# Interface edits in a minibinder against a DUF559 domain-containing protein

The starting design is an 89-residue helical minibinder, modelled with its third and fourth helices against a helix of the target and the loop between them beside a target strand. The target is a DUF559 domain-containing protein from Pseudomonadota, possibly a single domain of it.

Target sequence: MRLRENAKRLRSNMTDAEARIWYYLRGHRFMGLKFRRQKPVGPYIVDFVCLERFLVIELDGGQHQEQAERDRTRDRYLQARGFRVLRFWNHEVLGETEAVLEAIRLAVSPLP

Starting design: MRRRRLSPARRRRLRRLLRRAARGFARGFLRYARRNGIDDAEFEEAVEPIAADVTREEVRALYRVVSSSRDPRLRRYFLIFLRVWLRAQ

This is the structural model for those sequences.
């Protein structure tokens, strides 16, 4: 088996929700902004980040209480570094795609 | 008897009144819904009659309220509102 095929599968190993959002964010498609996927920020790898706007986007699959505590710690770390964290359930991304995209637009837009 | 028609001037006035009510309604209703646990269908039904008259600037004001809260239920109500609002645009 070639390493390229294995690497391609790893790169394409996104949930349906991640693939849905990335389609709209990639390639500067979203308001001309650069979004990165699976980016390290300190000790964490975030699902999506726009460094220009200090926005992290996290998608959740309906985790248990233990994961909620880890998410709070992760969020506090990111917020201490100036990031705003938007968190969506996977079913919200898939069932409410346009609303999720509008919430992201609102989050990256200047407030004045 | 058929449906009554509003004059253009009265229609504009009604829209302004509904817009003011929508801002106050949306802020108050989002807090009320969070506190009382109103289900998604009830919330959608309450938003539907006013959605078309909420401006983008008013939606941005609602987002500021929601984004300052860490309550996941407030985010959920806002996403339902956005869906209804986008449909009405």
């Amino acid at each position: 088996m070639r390493l390229r095929e294995n690497a391609k599968r790893l790169r394409s190993n996104m949930t349906d929700a991640e693939a849905r959002i990335w389609y709209y964010l990639r390639g500067h498609r979203f308001m001309g902004l650069k979004f990165r996927r699976q980016k390290p920020v300190g000790p964490y790898i975030v699902d999506f980040v726009c460094l220009e706007r200090f926005l992290v986007i996290e998608l959740d699959g309906g985790q248990h209480q233990e994961q909620a505590e880890r998410d709070r710690t992760r969020d506090r770390y990111l917020q201490a570094r100036g990031f705003r964290v938007l968190r969506f359930w996977n079913h919200e991304v898939l069932g409410e795609t346009e609303a999720v995209l509008e919430a992201i637009r609102l989050a990256v837009s200047p407030l004045p | 008897m058929r449906r009554r028609r509003l004059s253009p001037a009265r229609r504009r006035r009604l829209r302004r009144l509904l817009r003011r009510a929508a801002r106050g309604f949306a802020r108050g209703f989002l807090r009320y819904a969070r506190r009382n646990g109103i289900d998604d269908a009830e919330f959608e039904e309450a938003v539907e009659p006013i959605a078309a008259d909420v401006t983008r600037e008013e939606v941005r004001a609602l987002y500021r309220v929601v984004s300052s809260s860490r309550d996941p239920r407030l985010r959920r109500y806002f996403l339902i509102f956005l869906r209804v609002w986008l449909r009405a645009q």

The binder's Y63, F78, L79 and L82 cover a largely nonpolar patch that includes target F88, A99, V100, A103, L106 and A107, while binder L86 rests against target E98 and E102. Around this patch, binder R56, R70, R75 and R83 form salt bridges with target E102, D75, E92 and E96, respectively. All structures and binding effects described here are computed rather than measured. Each variant is compared with the parent sequence, the best design up to that point.

## R75→N

Predicted affinity falls with R75→N. In the parent sequence, this loop arginine lies against target R87, hydrogen-bonds to its backbone and pairs with target E92. Asparagine is shorter and uncharged, and the variant cannot be placed confidently on the target. The loop appears to depend on the arginine in this background, and the edit is dropped.

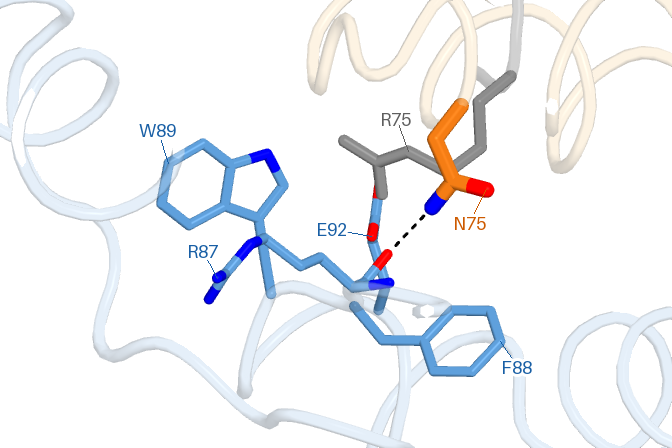
R75→N, with the old side chain in gray, the new one in orange and target R87, F88, W89 and E92 in blue. In every panel, a dashed line is a polar contact in that particular model; the description keeps to bonds found in a majority of the models.

## R76→P

The edit R76→P is predicted to improve binding. Arginine and proline both only graze target E92, and binder R70 loses its salt bridge to target D75, so the contacts do not explain the gain. Position 76 lies at the start of helix 4, where proline's restricted backbone may help set the local shape. P76 enters the parent sequence.

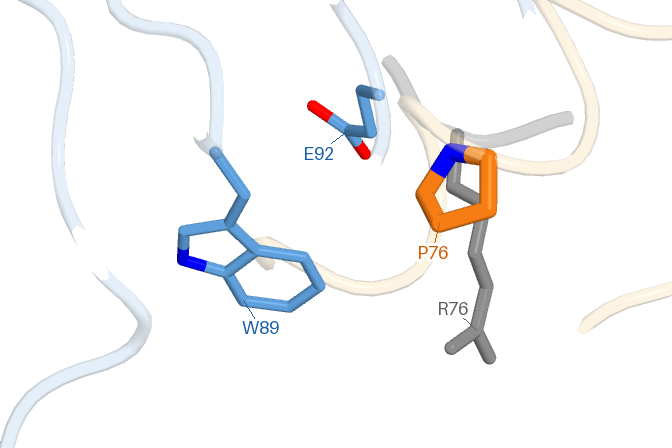
R76→P beside target W89 and E92.

## R75→T

With R75→T, computed binding goes down sharply. The arginine's hydrogen bond to the backbone of target R87, its packing against target R87 and F88, and its salt bridge to target E92 give way to glancing contacts. Threonine probably lacks the reach and charge to replace them, and no new contact compensates. R75 is retained.

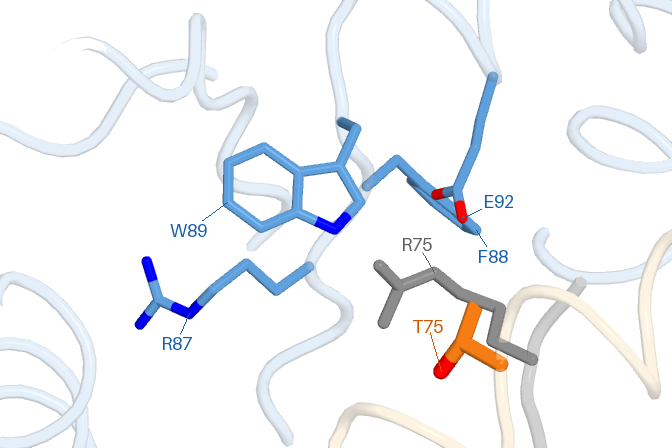
R75→T near target R87, F88, W89 and E92.

## R64→E

Reversing a charge in helix 3 through R64→E is predicted to stabilize the complex. Although R64 meets target L111 in the starting model, it has no consistent partner in the current parent sequence. The glutamate brushes target R84, and binder R60 gains a hydrogen bond to the backbone of target L106. A negative charge plausibly suits the neighbourhood of target R84 better than a positive one. E64 is carried forward.

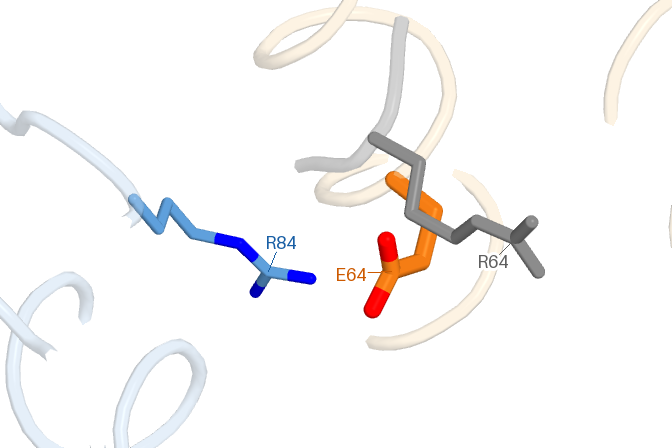
R64→E next to target R84.

## L86→R

L86→R is predicted to impair binding severely. The leucine, in helix 4, lies against target E98 and E102, whereas the arginine variant has no reliable docking geometry. Acidic neighbours might seem to invite a positive charge, but glutamate also has a nonpolar stem, and leucine may be valuable for covering it. The parent sequence keeps L86.

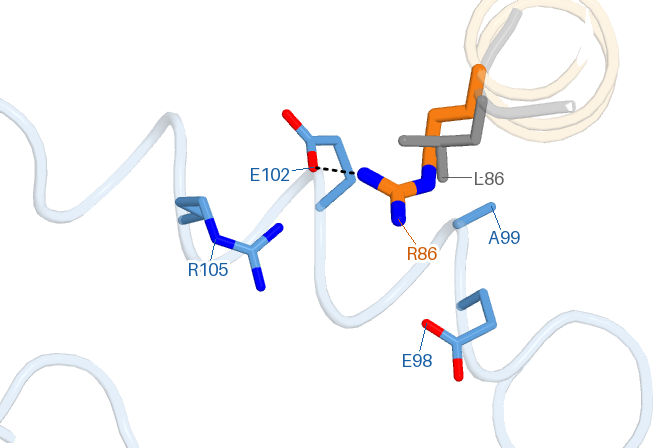
L86→R among target E98, A99, E102 and R105.

## R60→S and L79→R

Together, R60→S and L79→R make predicted affinity fall steeply. Binder R60 contacts target L106 and L111 and hydrogen-bonds to the L106 backbone, while binder L79 nestles among target F88, E92, A99 and V100. The variant's placement is uncertain. Forcing a charge into that mostly nonpolar site is a likely cost, but the effects of the two edits cannot be separated. Neither is kept.

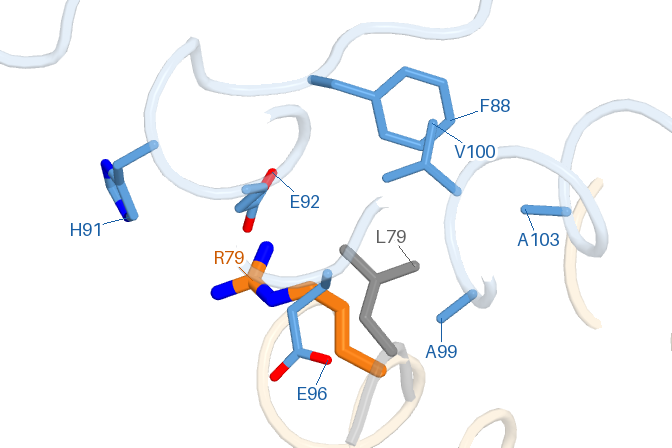
L79→R, with the variant laid onto the earlier design's pose, near target F88, E92, A99 and V100.

## L79→N

On its own, L79→N is predicted to diminish binding greatly. Leucine fills the space between target F88, E92, A99 and V100, and with asparagine no convincing complex emerges. Both side chains are branched, but the smaller, polar amide would probably shed water here without finding enough hydrogen-bond partners. L79 stays.

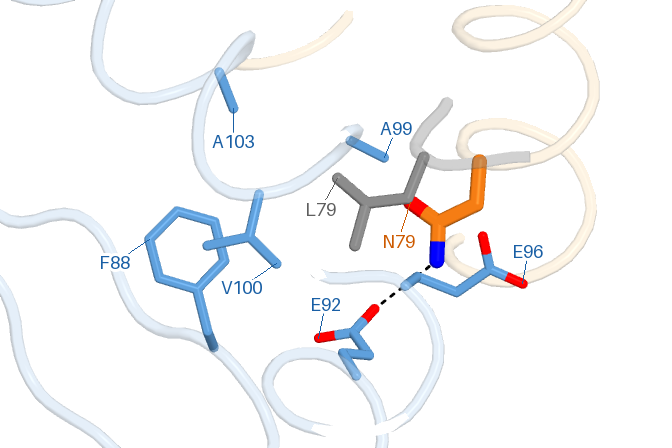
L79→N surrounded by target F88, E92, A99, V100 and A103.

## P76→Y

Computed binding goes down by a wide margin with P76→Y. Tyrosine presses against target E92, which proline only skims, so added contact does not by itself make a better design. The ring may hinder solvation of the glutamate, or the start of helix 4 may miss proline's rigidity. The parent sequence is unchanged.

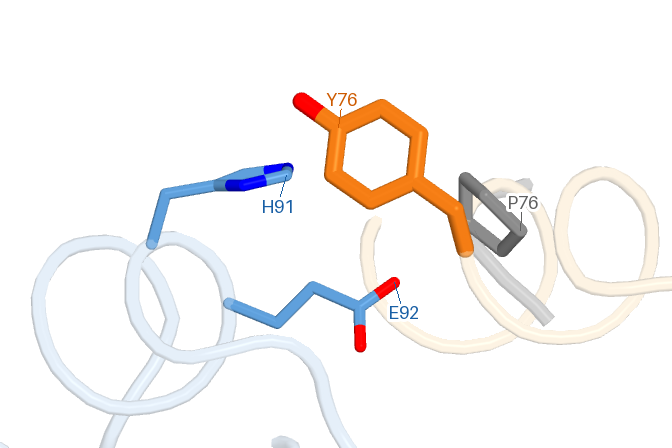
P76→Y beside target H91 and E92.

## Y63→F and L79→N

The pair Y63→F and L79→N is predicted to destabilize the complex strongly. Binder Y63 hydrogen-bonds to target R84 and covers target L86, L106 and A107, while binder L79 occupies the site beside target F88. The variant yields no trustworthy arrangement. Since L79→N alone produces a large predicted loss, the result says little about removing the tyrosine hydroxyl. This variant is set aside.

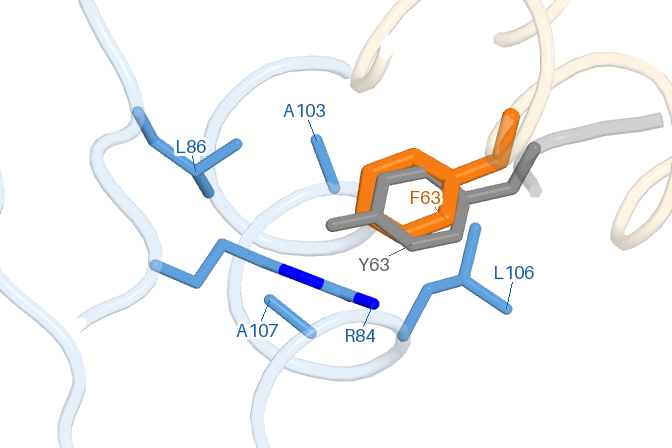
Y63→F facing target R84, L86, A103, L106 and A107.

## R15→I and R60→Y

When R15→I accompanies R60→Y, predicted affinity falls far below that of the parent sequence. Binder R15, in helix 1, has no persistent contact with the target, whereas binder R60 engages target L106 and L111. The variant is not confidently docked. A rigid ring might fit poorly at position 60, or isoleucine might disturb the binder's own fold, but neither edit is isolated. Both are dropped.

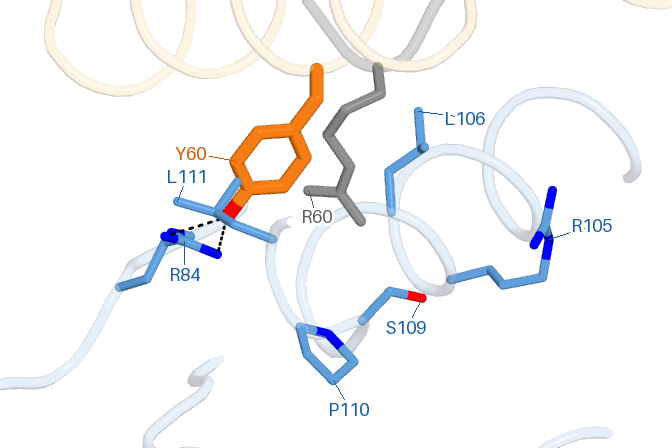
R60→Y near target R105, L106, P110 and L111.

## L79→N and I80→V

Combining L79→N with I80→V is predicted to impair binding heavily. Binder I80 has only marginal contact with target E96, in contrast to the close fit of binder L79 against target F88, A99 and V100. No dependable pose results. Trimming the neighbouring side chain evidently does not rescue asparagine at position 79, and neither edit is adopted.

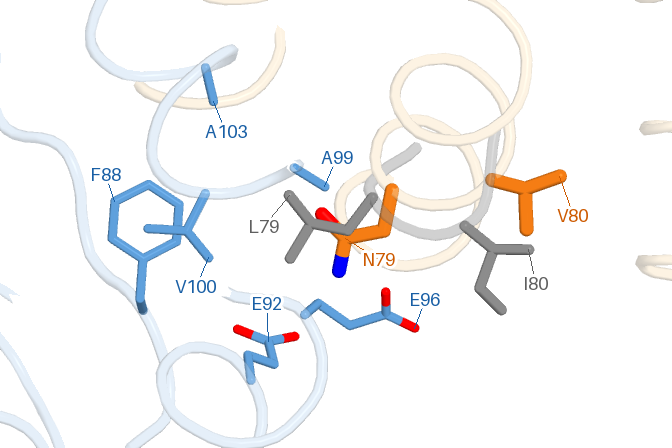
L79→N and I80→V, with the variant laid onto the earlier design's pose, near target F88, E96, A99 and V100.

## V59→L

V59→L sends computed binding down markedly. Valine, in helix 3, scarcely reaches target L106, and leucine makes fuller contact with it. However, binder R56 now sits close to the like-charged target R105, and binder R75 no longer packs against target E92. The extra bulk may shift the binder unfavorably, although these changes do not clearly account for so large a loss. V59 remains.

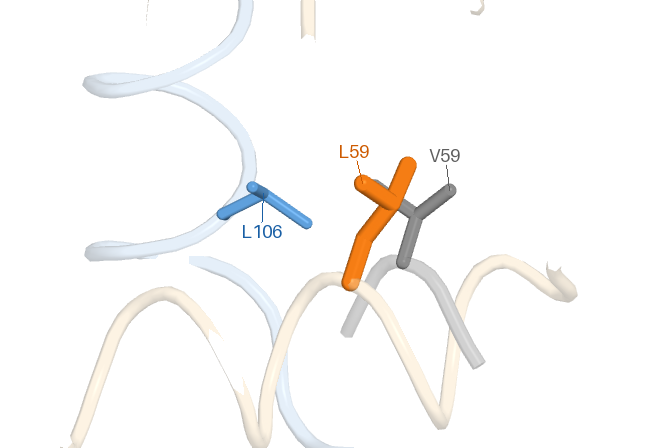
V59→L against target L106.

## R60→V and Y63→F

R60→V with Y63→F is predicted to boost binding. Valine gives up the arginine's hydrogen bond to the backbone of target L106 and its contact with target L111, keeping just a light touch on L106. Phenylalanine loses the hydrogen bond to target R84 but lies against target R84 and A103 as well as L86, L106 and A107. Broader nonpolar packing may outweigh the lost polar bonds, though the credit belongs to the pair. Both edits join the parent sequence.

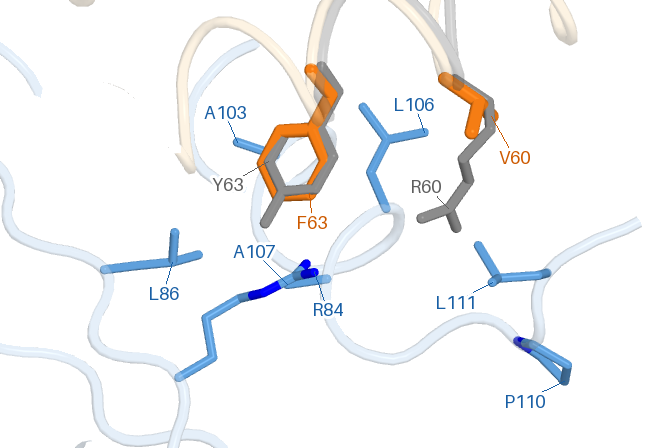
Y63→F and R60→V with target R84, L86, A103, L106, A107 and L111.

## P76→Y with V60 and F63 present

In the updated parent sequence, P76→Y is predicted to destabilize the complex greatly. Proline still makes only faint contact with target E92, and this time the tyrosine variant has no well-defined position on the target. A large loss in both backgrounds suggests that proline contributes through its shape or compactness. P76 is kept.

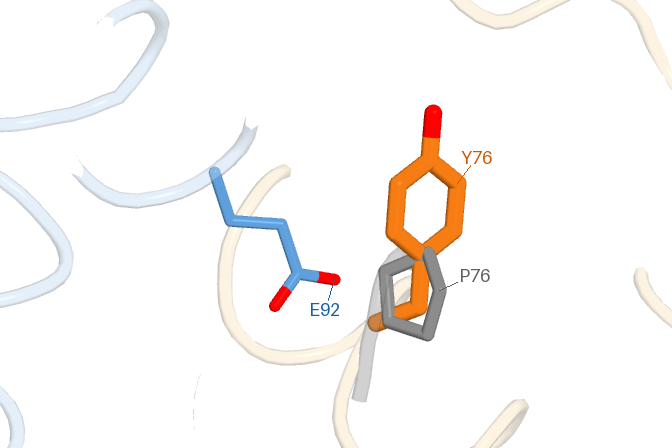
P76→Y, with the variant laid onto the earlier design's pose, beside target E92.

## S67→I and L79→N

For S67→I together with L79→N, predicted affinity falls drastically. Binder S67, in helix 3, lies at the fringe of target R84, and binder L79 still fills the site by target F88 and V100. The new contacts cannot be assigned with confidence. As in the other variants containing N79, losing the leucine could explain the result, leaving the effect of I67 unknown. Both edits are discarded.

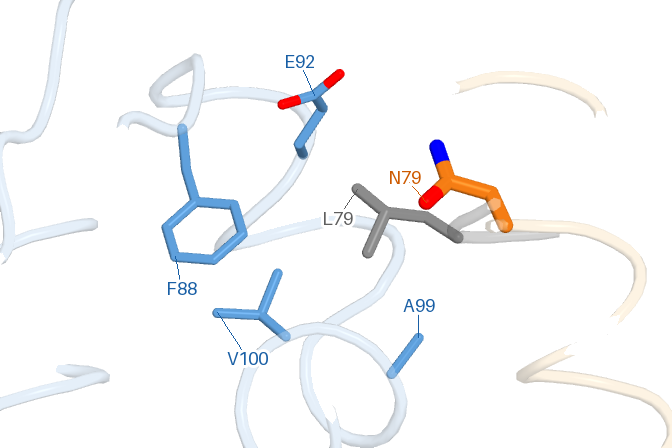
L79→N, with the variant laid onto the earlier design's pose, among target F88, E92, A99 and V100.

## R75→N with V60, F63, E64 and P76 present

In this background, R75→N is predicted to improve binding. The arginine's interactions with target R87, F88 and E92 disappear, and asparagine finds no lasting partner. Elsewhere, binder P72 settles against target V85 and binder V59 against target L106, although binder F63 leaves target L86 and binder R56 approaches the positive target R105.

The same edit lowers predicted affinity in the starting design, as does R75→T when only P76 has been introduced. The accumulated edits may allow the loop to seat differently once the arginine is gone. N75 is carried forward.

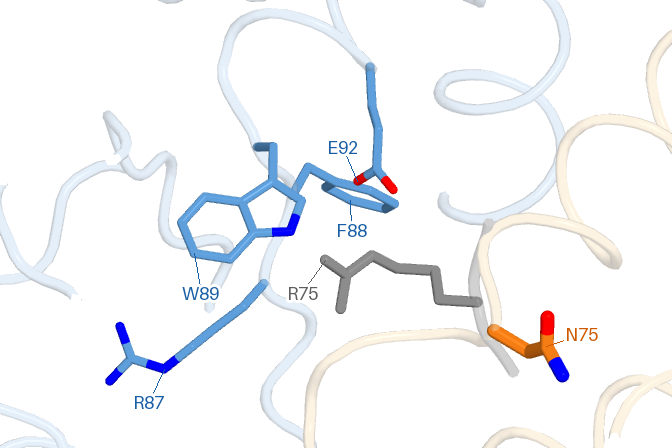
R75→N in the later background, near target R87, F88, W89 and E92.

## The design with R60→V, Y63→F, R64→E, R75→N and R76→P

The best design overall carries these five edits, and its computed binding is far above that of the starting design.

Final sequence: MRRRRLSPARRRRLRRLLRRAARGFARGFLRYARRNGIDDAEFEEAVEPIAADVTREEVVALFEVVSSSRDPRLNPYFLIFLRVWLRAQ

Its interface is predicted with confidence. In the binder's loop, P72 contacts target D75, V85 and R87 and forms a backbone-to-backbone hydrogen bond with target R87. Binder R73 pairs with target D60 and lies against target R87 and W89, while binder L74 covers target L86 and F88.

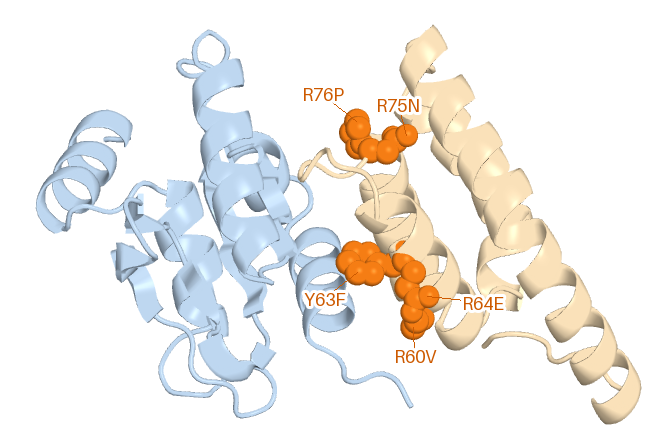
The whole final complex, with the target in pale blue, the binder in pale orange and the side chains that differ from the start as orange spheres.

## What the target wants from a binder

The predictions favor a nonpolar core: leucine at binder position 79 against target F88, A99 and V100, leucine at 86 against target E98 and E102, and an aromatic ring at 63 over target L106 and A107. Binder L82 and the P72–L74 loop segment extend this surface, and binder R56, R83 and R87 border it with salt bridges to target E102, E96 and E98, although no variant tests these positions.

At the edges, the models prefer valine to leucine at binder position 59, valine at 60 in combination with F63, glutamate at 64 near target R84, and proline at 76. They disfavor a polar side chain at 79, arginine at 86 and tyrosine at 76. Position 75 depends on context, with asparagine favored over arginine only in the background that carries the other four edits, so its side chain is best judged together with the rest of the interface.